Minibinder mutations against a Lewinellaceae phosphohistidine phosphatase

The target is a phosphohistidine phosphatase from Lewinellaceae.

Target sequence: MKQVYFVRHAKSSWADPNLKDHDRPLNSRGKRDAPDMAARLAKSGLKVDGILTSSAKRTRQTAKVFAEAFGLGKDRILKEKQLYHAGPRTIEKCVRQLPDDWNTVLVFGHNPGYTEVANHLRNDDYIGNVPTCGIVGSELKVKKWSDWEMARAQRSAYYYPKQKK

Starting binder sequence: QSEEEQEELEERIKEAGIKVAQIMEAAYDYAKAYAEDDEEYEELDEKYDEESEIAYDYMQAIIEKVYEEGLLSEDQKQSLQFFANDMFR

Folding the sequences together gives this model.
């Protein structure tokens, strides 16, 4: 069983006009949402083997909060610049290259690609928008990541910050 | 319409959206810092989200209108939609 949780980065800041987009950090909302969402995912009882993150600062900052919540060290965190503003095909390629001894992985990235992923997974509900720090879980019964296919994977969970409980 | 003119238009639309995002972030961060309790804080945060959705819809309508008039390429429309998502959704 391979499980991938797609996490859109938490809300980023527009306060510094001199920063390049790749370098924009989380804003105050993002700094509150990231630990809240990490705690919510951890309470589900999920065991996480590793993290893959876009190279953007906002995704790396979000990923660090989740890594701390799941007790993951630096050796469990991979950066992949191809995830920066990636569409579904590139996201799938990145997932297919994960270490095979990792069975449950969090992958941090960007919209609109992540909203597209949510709807390209097997599902019975359309998702119009995955908000910042939204989490889309998926599962597929394969032994190797090279056998992972987005169209075959079942959407298994959907969490987001303002979700009514 | 020259490539330079299309690039300038794209940049001007992006700059306008950034200014709106900056004003909203500053105003609501200030208001939330002075919230008296958790309920007032959450009400301000919800109002920020409501106003962000309005700003998103407005920016998307402008992007679509300008694209339909032939003033932006498909790639430029998609780039602005990335920024509208990051700013307001």
């Amino acid at each position: 069983m391979k499980q991938v949780y797609f996490v859109r980065h938490a809300k980023s800041s527009w306060a510094d006009p001199n920063l390049k987009d790749h370098d924009r950090p989380l804003n105050s909302r993002g700094k509150r949402d990231a630990p809240d969402m990490a705690a919510r995912l951890a309470k589900s009882g999920l065991k996480v083997d590793g993290i893959l993150t876009s190279s953007a600062k906002r995704t790396r900052q979000t990923a660090k909060v989740f890594a701390e919540a799941f007790g993951l060290g630096k050796d469990r965190i991979l950066k992949e610049k191809q995830l920066y503003h990636a569409g579904p095909r590139t996201i799938e390629k990145c997932v297919r290259q994960l270490p095979d001894d990792w069975n449950t992985v969090l992958v941090f990235g960007h919209n609109p690609g992540y909203t597209e992923v949510a709807n390209h997974l097997r599902n019975d509900d359309y998702i119009g928008n995955v908000p910042t720090c939204g989490i889309v879980g998926s599962e597929l019964k394969v032994k190797k990541w090279s056998d992972w296919e987005m169209a075959r994977a079942q959407r298994s969970a959907y969490y987001y910050p303002k979700q009514k409980k | 319409q020259s490539e330079e003119e299309q690039e300038e238009l794209e940049e001007r639309i992006k700059e306008a959206g950034i200014k709106v995002a900056q004003i909203m972030e500053a105003a609501y961060d200030y208001a939330k810092a002075y919230a008296e309790d958790d309920e007032e804080y959450e009400e301000l945060d919800e109002k920020y989200d409501e106003e962000s959705e309005i700003a998103y819809d407005y920016m998307q309508a402008i992007i679509e209108k300008v694209y339909e008039e032939g003033l932006l390429s498909e790639d430029q429309k998609q780039s602005l939609q990335f920024f509208a998502n990051d700013m307001f959704r």

All structures and binding effects here are computed rather than measured, and may be mistaken.

The first design carries E25N. In the binder's first helix, Glu25 hydrogen-bonds to target Asn27 and the backbone of target Trp14. In the model, E25N renders the binder less sticky toward the target. Asn25 finds no lasting partner, probably because it is too short, and binder Ala21 loses touch with Trp14. The starting sequence remains the current lead.

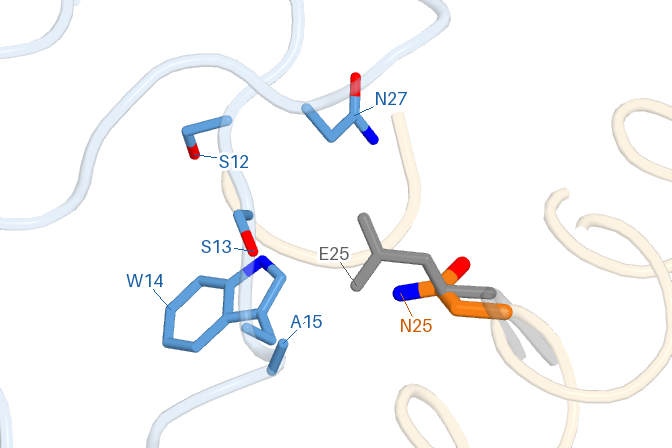
E25N, with the old side chain in gray, the new one in orange, and target residues including Trp14 and Asn27 in blue. The close-ups each come from a single predicted structure, whose polar contacts are dashed; a bond that most other predictions lack is treated as absent in the text.

D86L changes the third helix, where binder Asp86 forms salt bridges with target Arg8, Arg24 and Arg58, touches target Trp14 and lies near the like-charged target Asp21. Think of D86L as a large predicted downgrade to binding. The model cannot place this binder reliably. A likely reason is that leucine offers the arginine cluster neither charge nor hydrogen bonds.

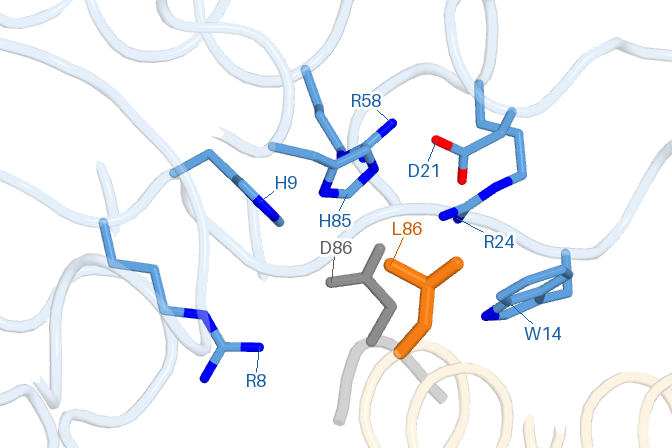
D86L among target Arg8, Trp14, Arg24 and Arg58.

D49H alters the second helix, where binder Asp49 pairs with target Arg29 and Lys162. D49H versus the current lead in predicted binding: advantage to the lead. His49 rests against Arg29 and hydrogen-bonds to it, but the salt bridges are gone. A mostly neutral ring presumably suits this positive patch less well than an acid.

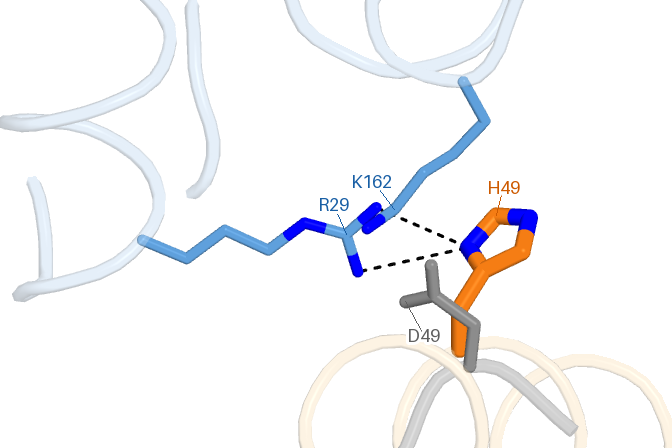
D49H beside target Arg29 and Lys162.

The next design is Q22R+Y41G. Binder Gln22 lies against target Trp14 and hydrogen-bonds to its backbone, while binder Tyr41 touches and hydrogen-bonds to target Arg32. The pair is predicted to leave the binder about as sticky as before, and is not kept. Arg22 still touches Trp14, Gly41 has no stable contact, and binder Glu25 and Tyr48 pick up target Ser13 and Lys11, respectively. The mutations may each be harmless, or may offset one another.

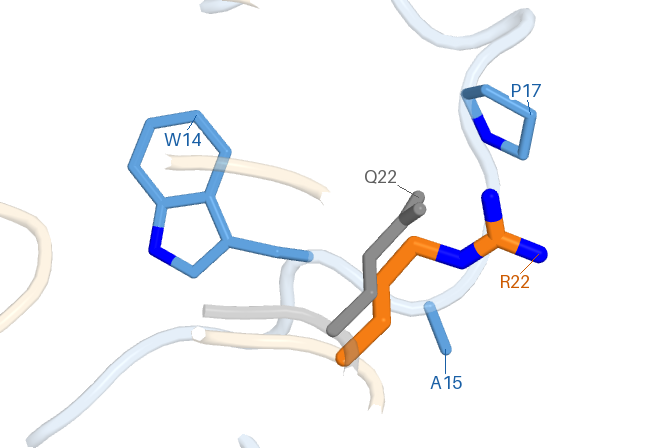
Q22R near target Trp14, Ala15 and Pro17.

Q22K replaces the same first-helix glutamine, with its contacts to target Trp14, on its own. Think of Q22K as a computed upgrade to binding. Lys22 gives up the backbone hydrogen bond and leans on target Ala15, an exchange that does not by itself explain the gain. This design becomes the current lead.

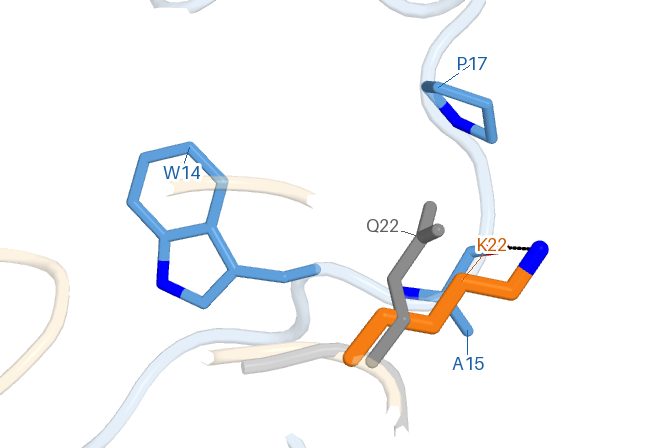
Q22K near target Trp14, Ala15 and Pro17.

M87Y changes binder Met87 in the third helix, which nestles against target Trp14 and makes a backbone hydrogen bond to target Lys11. Against the current lead, the predicted advantage goes to the lead by a wide margin. Tyr87 still meets Trp14, but the Lys11 bond disappears, as does the backbone bond from binder Asn85 to target Arg8. The rigid ring may displace the helix end where flexible methionine fits.

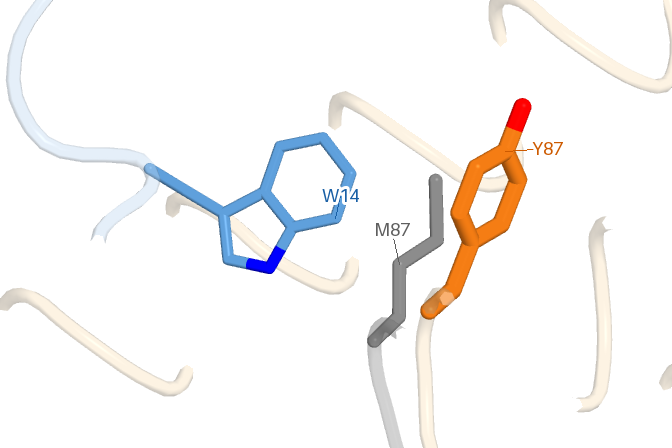
M87Y beside target Trp14.

E25I returns to binder Glu25, which in the current lead hydrogen-bonds to target Asn27. In the model, E25I renders the binder far less sticky. Ile25 holds no steady contact, and binder Ala21, Lys22 and Tyr41 lose packing against the target. Together with E25N, this suggests that the site needs both reach and a polar tip.

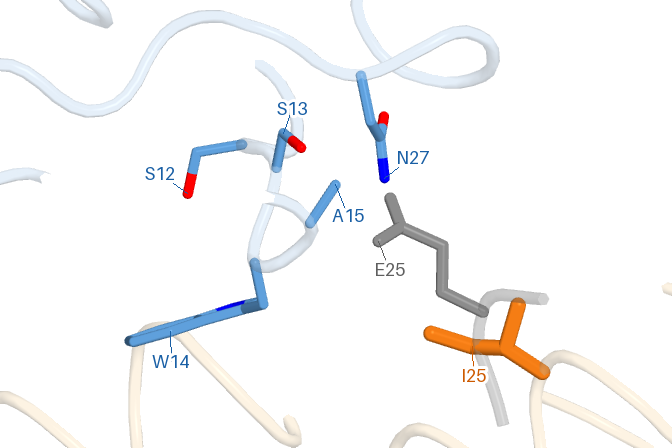
E25I with target Ser13, Trp14, Ala15 and Asn27.

D86S replaces the binder aspartate that bridges target Arg8, Arg24 and Arg58 and here also hydrogen-bonds to target His9. Think of D86S as a predicted downgrade. Ser86 touches target Trp14 and hydrogen-bonds to Arg24, but forms no salt bridges. A small polar group seems to rescue part of what leucine loses, without making up for the missing charge.

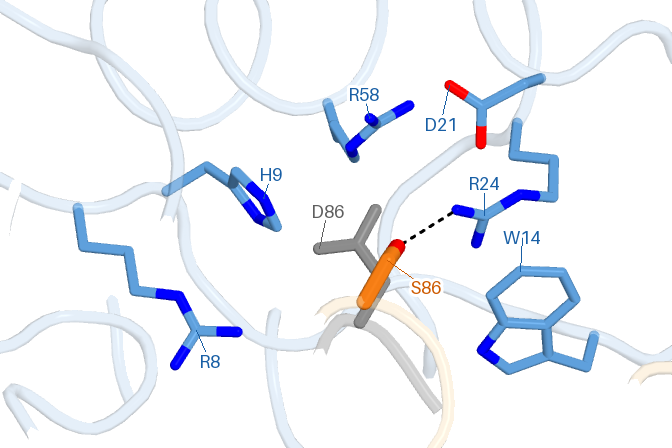
D86S among target Arg8, His9, Trp14, Arg24 and Arg58.

Y41L swaps the binder's second-helix tyrosine, which lies along target Arg32 and hydrogen-bonds to it. Y41L versus the current lead in computed binding: advantage to the variant. Leu41 keeps the packing without the hydrogen bond. Binder Tyr28 now meets target Ser28, and binder Glu25 trades target Asn27 for Ser13, so the smaller side chain may let the first helix settle differently. The current lead is now Q22K+Y41L.

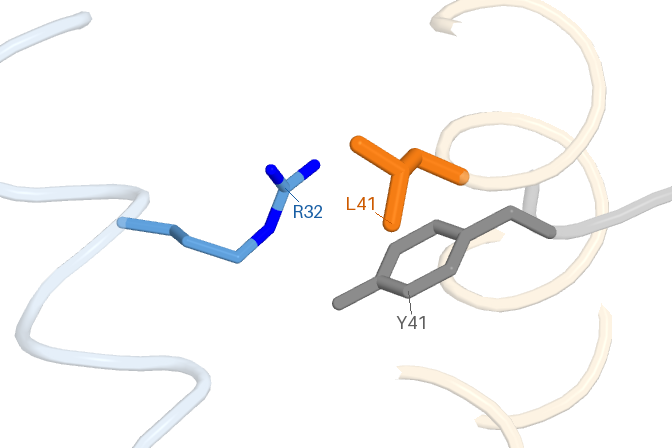
Y41L beside target Arg32.

In K22L+D45Y, the binder residues replaced are Lys22, which touches target Trp14 and Ala15, and Asp45, which forms salt bridges with target Arg29, Arg32 and Lys162. The pair is predicted to make the binder much less sticky. Leu22 keeps the lysine's contacts, whereas Tyr45 only rests against Arg32. The lost salt bridges are a plausible cause, though neither mutation is tested alone.

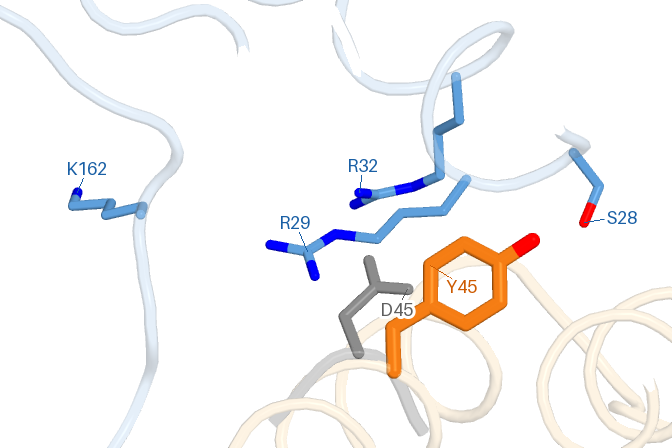
D45Y with target Arg29, Arg32 and Lys162.

N85H changes binder Asn85, which hydrogen-bonds from the third helix to target Arg8, Asn111 and Asn129. Think of N85H as neutral for predicted binding. The new histidine retains the backbone bond to Arg8 and a bond to Asn111, and sits against target Asn111 and Pro112. Added packing may balance the lost hydrogen bonds. The lead keeps Asn85.

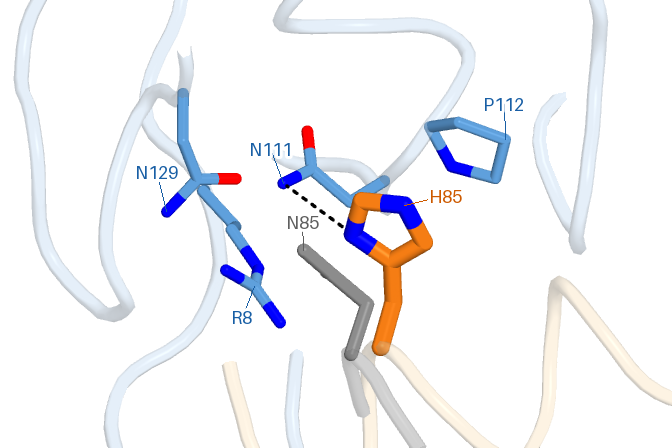
N85H among target Arg8, Asn111, Pro112 and Asn129.

K22Q restores the starting glutamine where binder Lys22 touches target Trp14 and Ala15. K22Q versus the current lead in modelled binding: roughly a tie. Gln22 regains its hydrogen bond to the Trp14 backbone but lacks the lysine's packing. The earlier benefit of lysine may therefore depend on the surrounding sequence, which now includes Leu41. Lys22 stays.

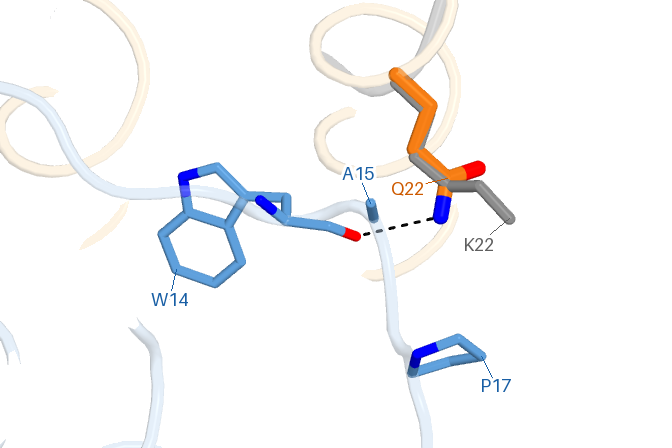
K22Q near target Trp14, Ala15 and Pro17.

D45N+D86N turns two binder acids into amides. Asp45 pairs with target Arg29, Arg32 and Lys162, and Asp86 with target Arg24 and Arg58. In the model, this renders the binder far less sticky. Asn45 merely lies against Arg32, and Asn86 only grazes target Arg8 and Trp14. Since asparagine is close to aspartate in shape, charge probably matters, although the loss cannot be divided between the sites.

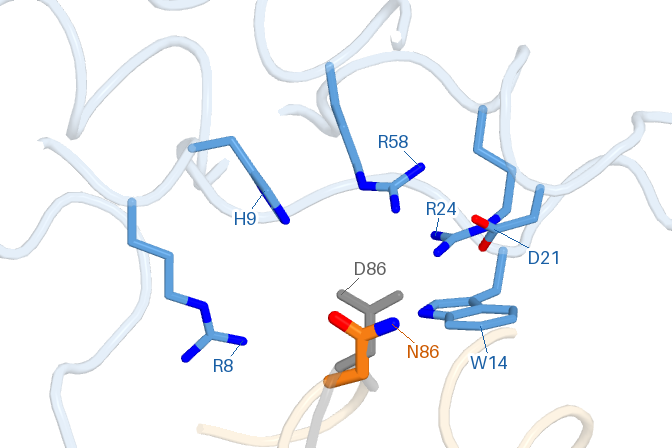
D86N among target Arg8, Trp14, Arg24 and Arg58.

D29Y changes binder Asp29 in the first helix, a hydrogen-bond partner of target Ser28. Think of D29Y as a severe downgrade to expected binding. No dependable bound arrangement emerges, so there are no contacts to explain the result. The large ring may simply lack room beside Ser28.

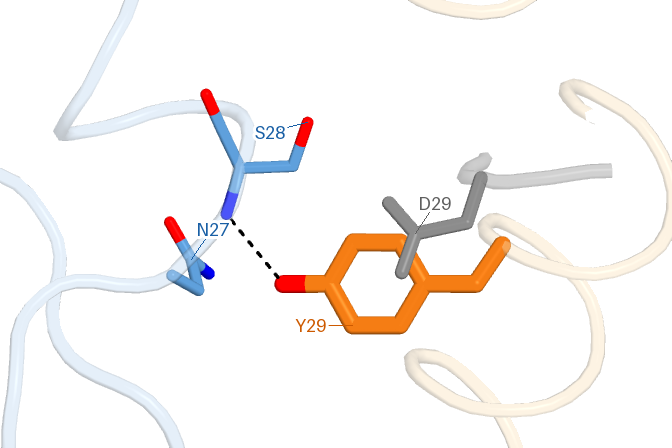
D29Y beside target Asn27 and Ser28.

F82H replaces binder Phe82, whose ring extends from the third helix onto target His85, Asn111 and Pro112. Set against the current lead, F82H is a predicted tie. His82 retains only the Pro112 contact, which suggests that the broader packing is dispensable at this partly polar site. The lead keeps Phe82.

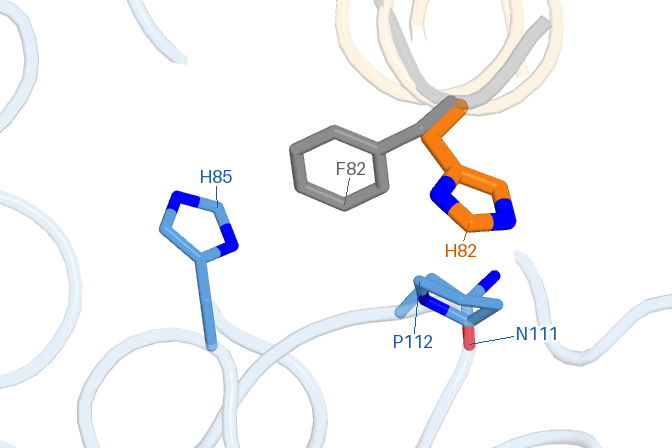
F82H with target His85, Asn111 and Pro112.

A21K changes binder Ala21, whose methyl group sits against target Trp14. The mutation is predicted to leave the binder much less sticky. Lys21 still touches Trp14, but binder Ile18, Lys22 and Glu25 lose contacts with target Trp14, Ala15 and Ser13, respectively. The long side chain probably pushes the first helix off this loop.

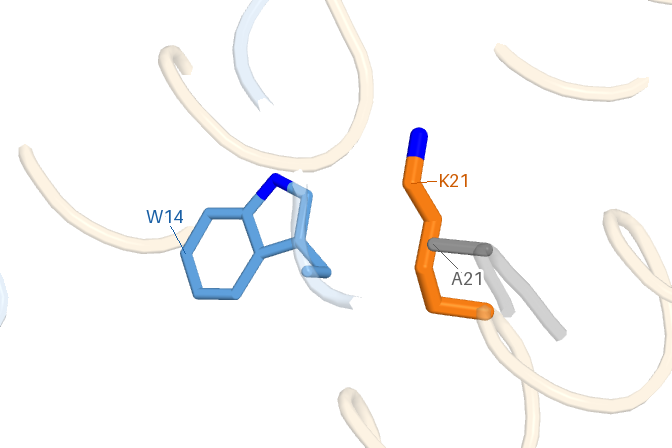
A21K beside target Trp14.

D29M+F83M replaces binder Asp29, hydrogen-bonded to target Ser28, and binder Phe83, which lies against target Trp14. Think of the pair as a large computed downgrade. Met83 stays on Trp14, Met29 has no lasting partner, and binder Tyr28 loses its packing against target Ser28 and Arg29. Given D29Y, position 29 is the likelier cause, but this design does not isolate it.

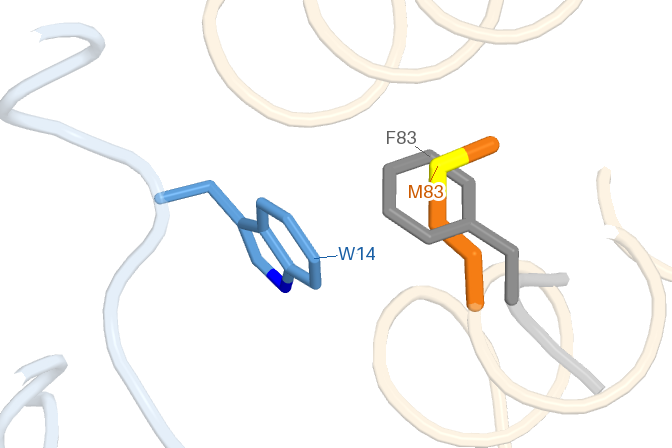
F83M beside target Trp14.

K32E+F83L changes binder Lys32, which rests against the like-charged target Arg32, and binder Phe83 on target Trp14. The pair versus the current lead in predicted binding: advantage to the variant, which becomes the lead. Glu32 forms a salt bridge with Arg32 and takes over from binder Asp29 in hydrogen-bonding to target Ser28, while Leu83 stays against Trp14. Turning repulsion into attraction is a plausible explanation, though neither mutation can be credited alone.

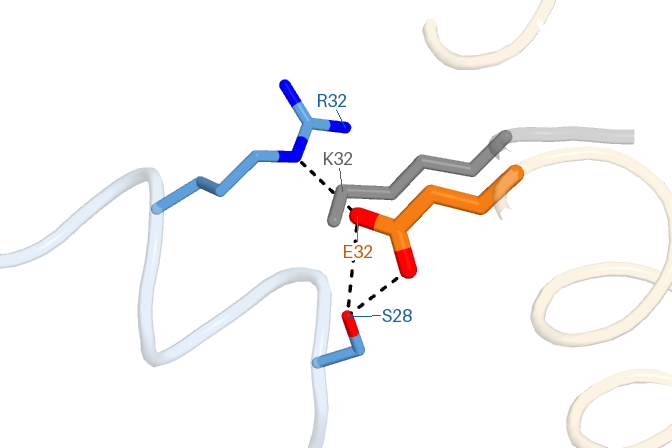
K32E beside target Ser28 and Arg32.

The best design overall carries Q22K+K32E+Y41L+F83L. It is predicted to bind far better than the start, and its interface is modelled with confidence.

Final binder sequence: QSEEEQEELEERIKEAGIKVAKIMEAAYDYAEAYAEDDEELEELDEKYDEESEIAYDYMQAIIEKVYEEGLLSEDQKQSLQFLANDMFR

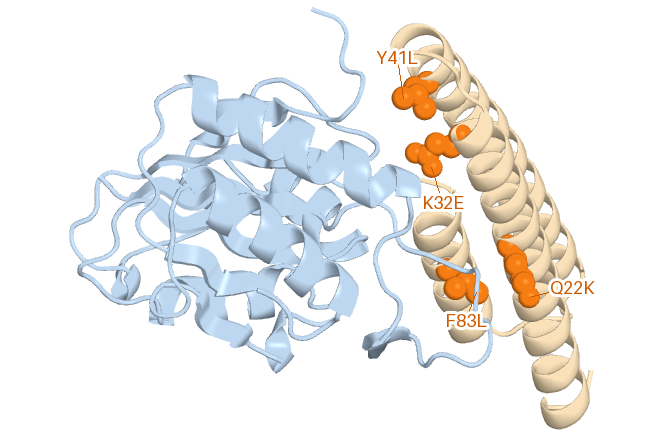
The whole final complex, with the target in pale blue, the binder in pale orange and the side chains that differ from the start as orange spheres.

The predictions favor a binder that meets this target's positive patches with acids. Binder Asp86 serves target Arg24 and Arg58, while binder Asp45 and Asp49 serve the patch around target Arg29, Arg32 and Lys162. Every design that removes one of these aspartates fares worse. Binder Glu32 adds another acid beside Arg32, though its benefit is seen only together with Leu83.

The predictions also favor a close hydrophobic fit around target Trp14, supplied by binder Ile18, a small Ala21, Leu83 and a flexible Met87, with the long, polar Glu25 hydrogen-bonding along the same target loop. Leucine is preferred to tyrosine at binder position 41. There is more latitude at positions 82 and 85, which each accept histidine, and at position 22, where lysine and glutamine tie once Leu41 is present. On the binder, the changes to avoid are neutralizing the interface aspartates, shortening Glu25 or making it nonpolar, and putting bulkier side chains at positions 21, 29 or 87.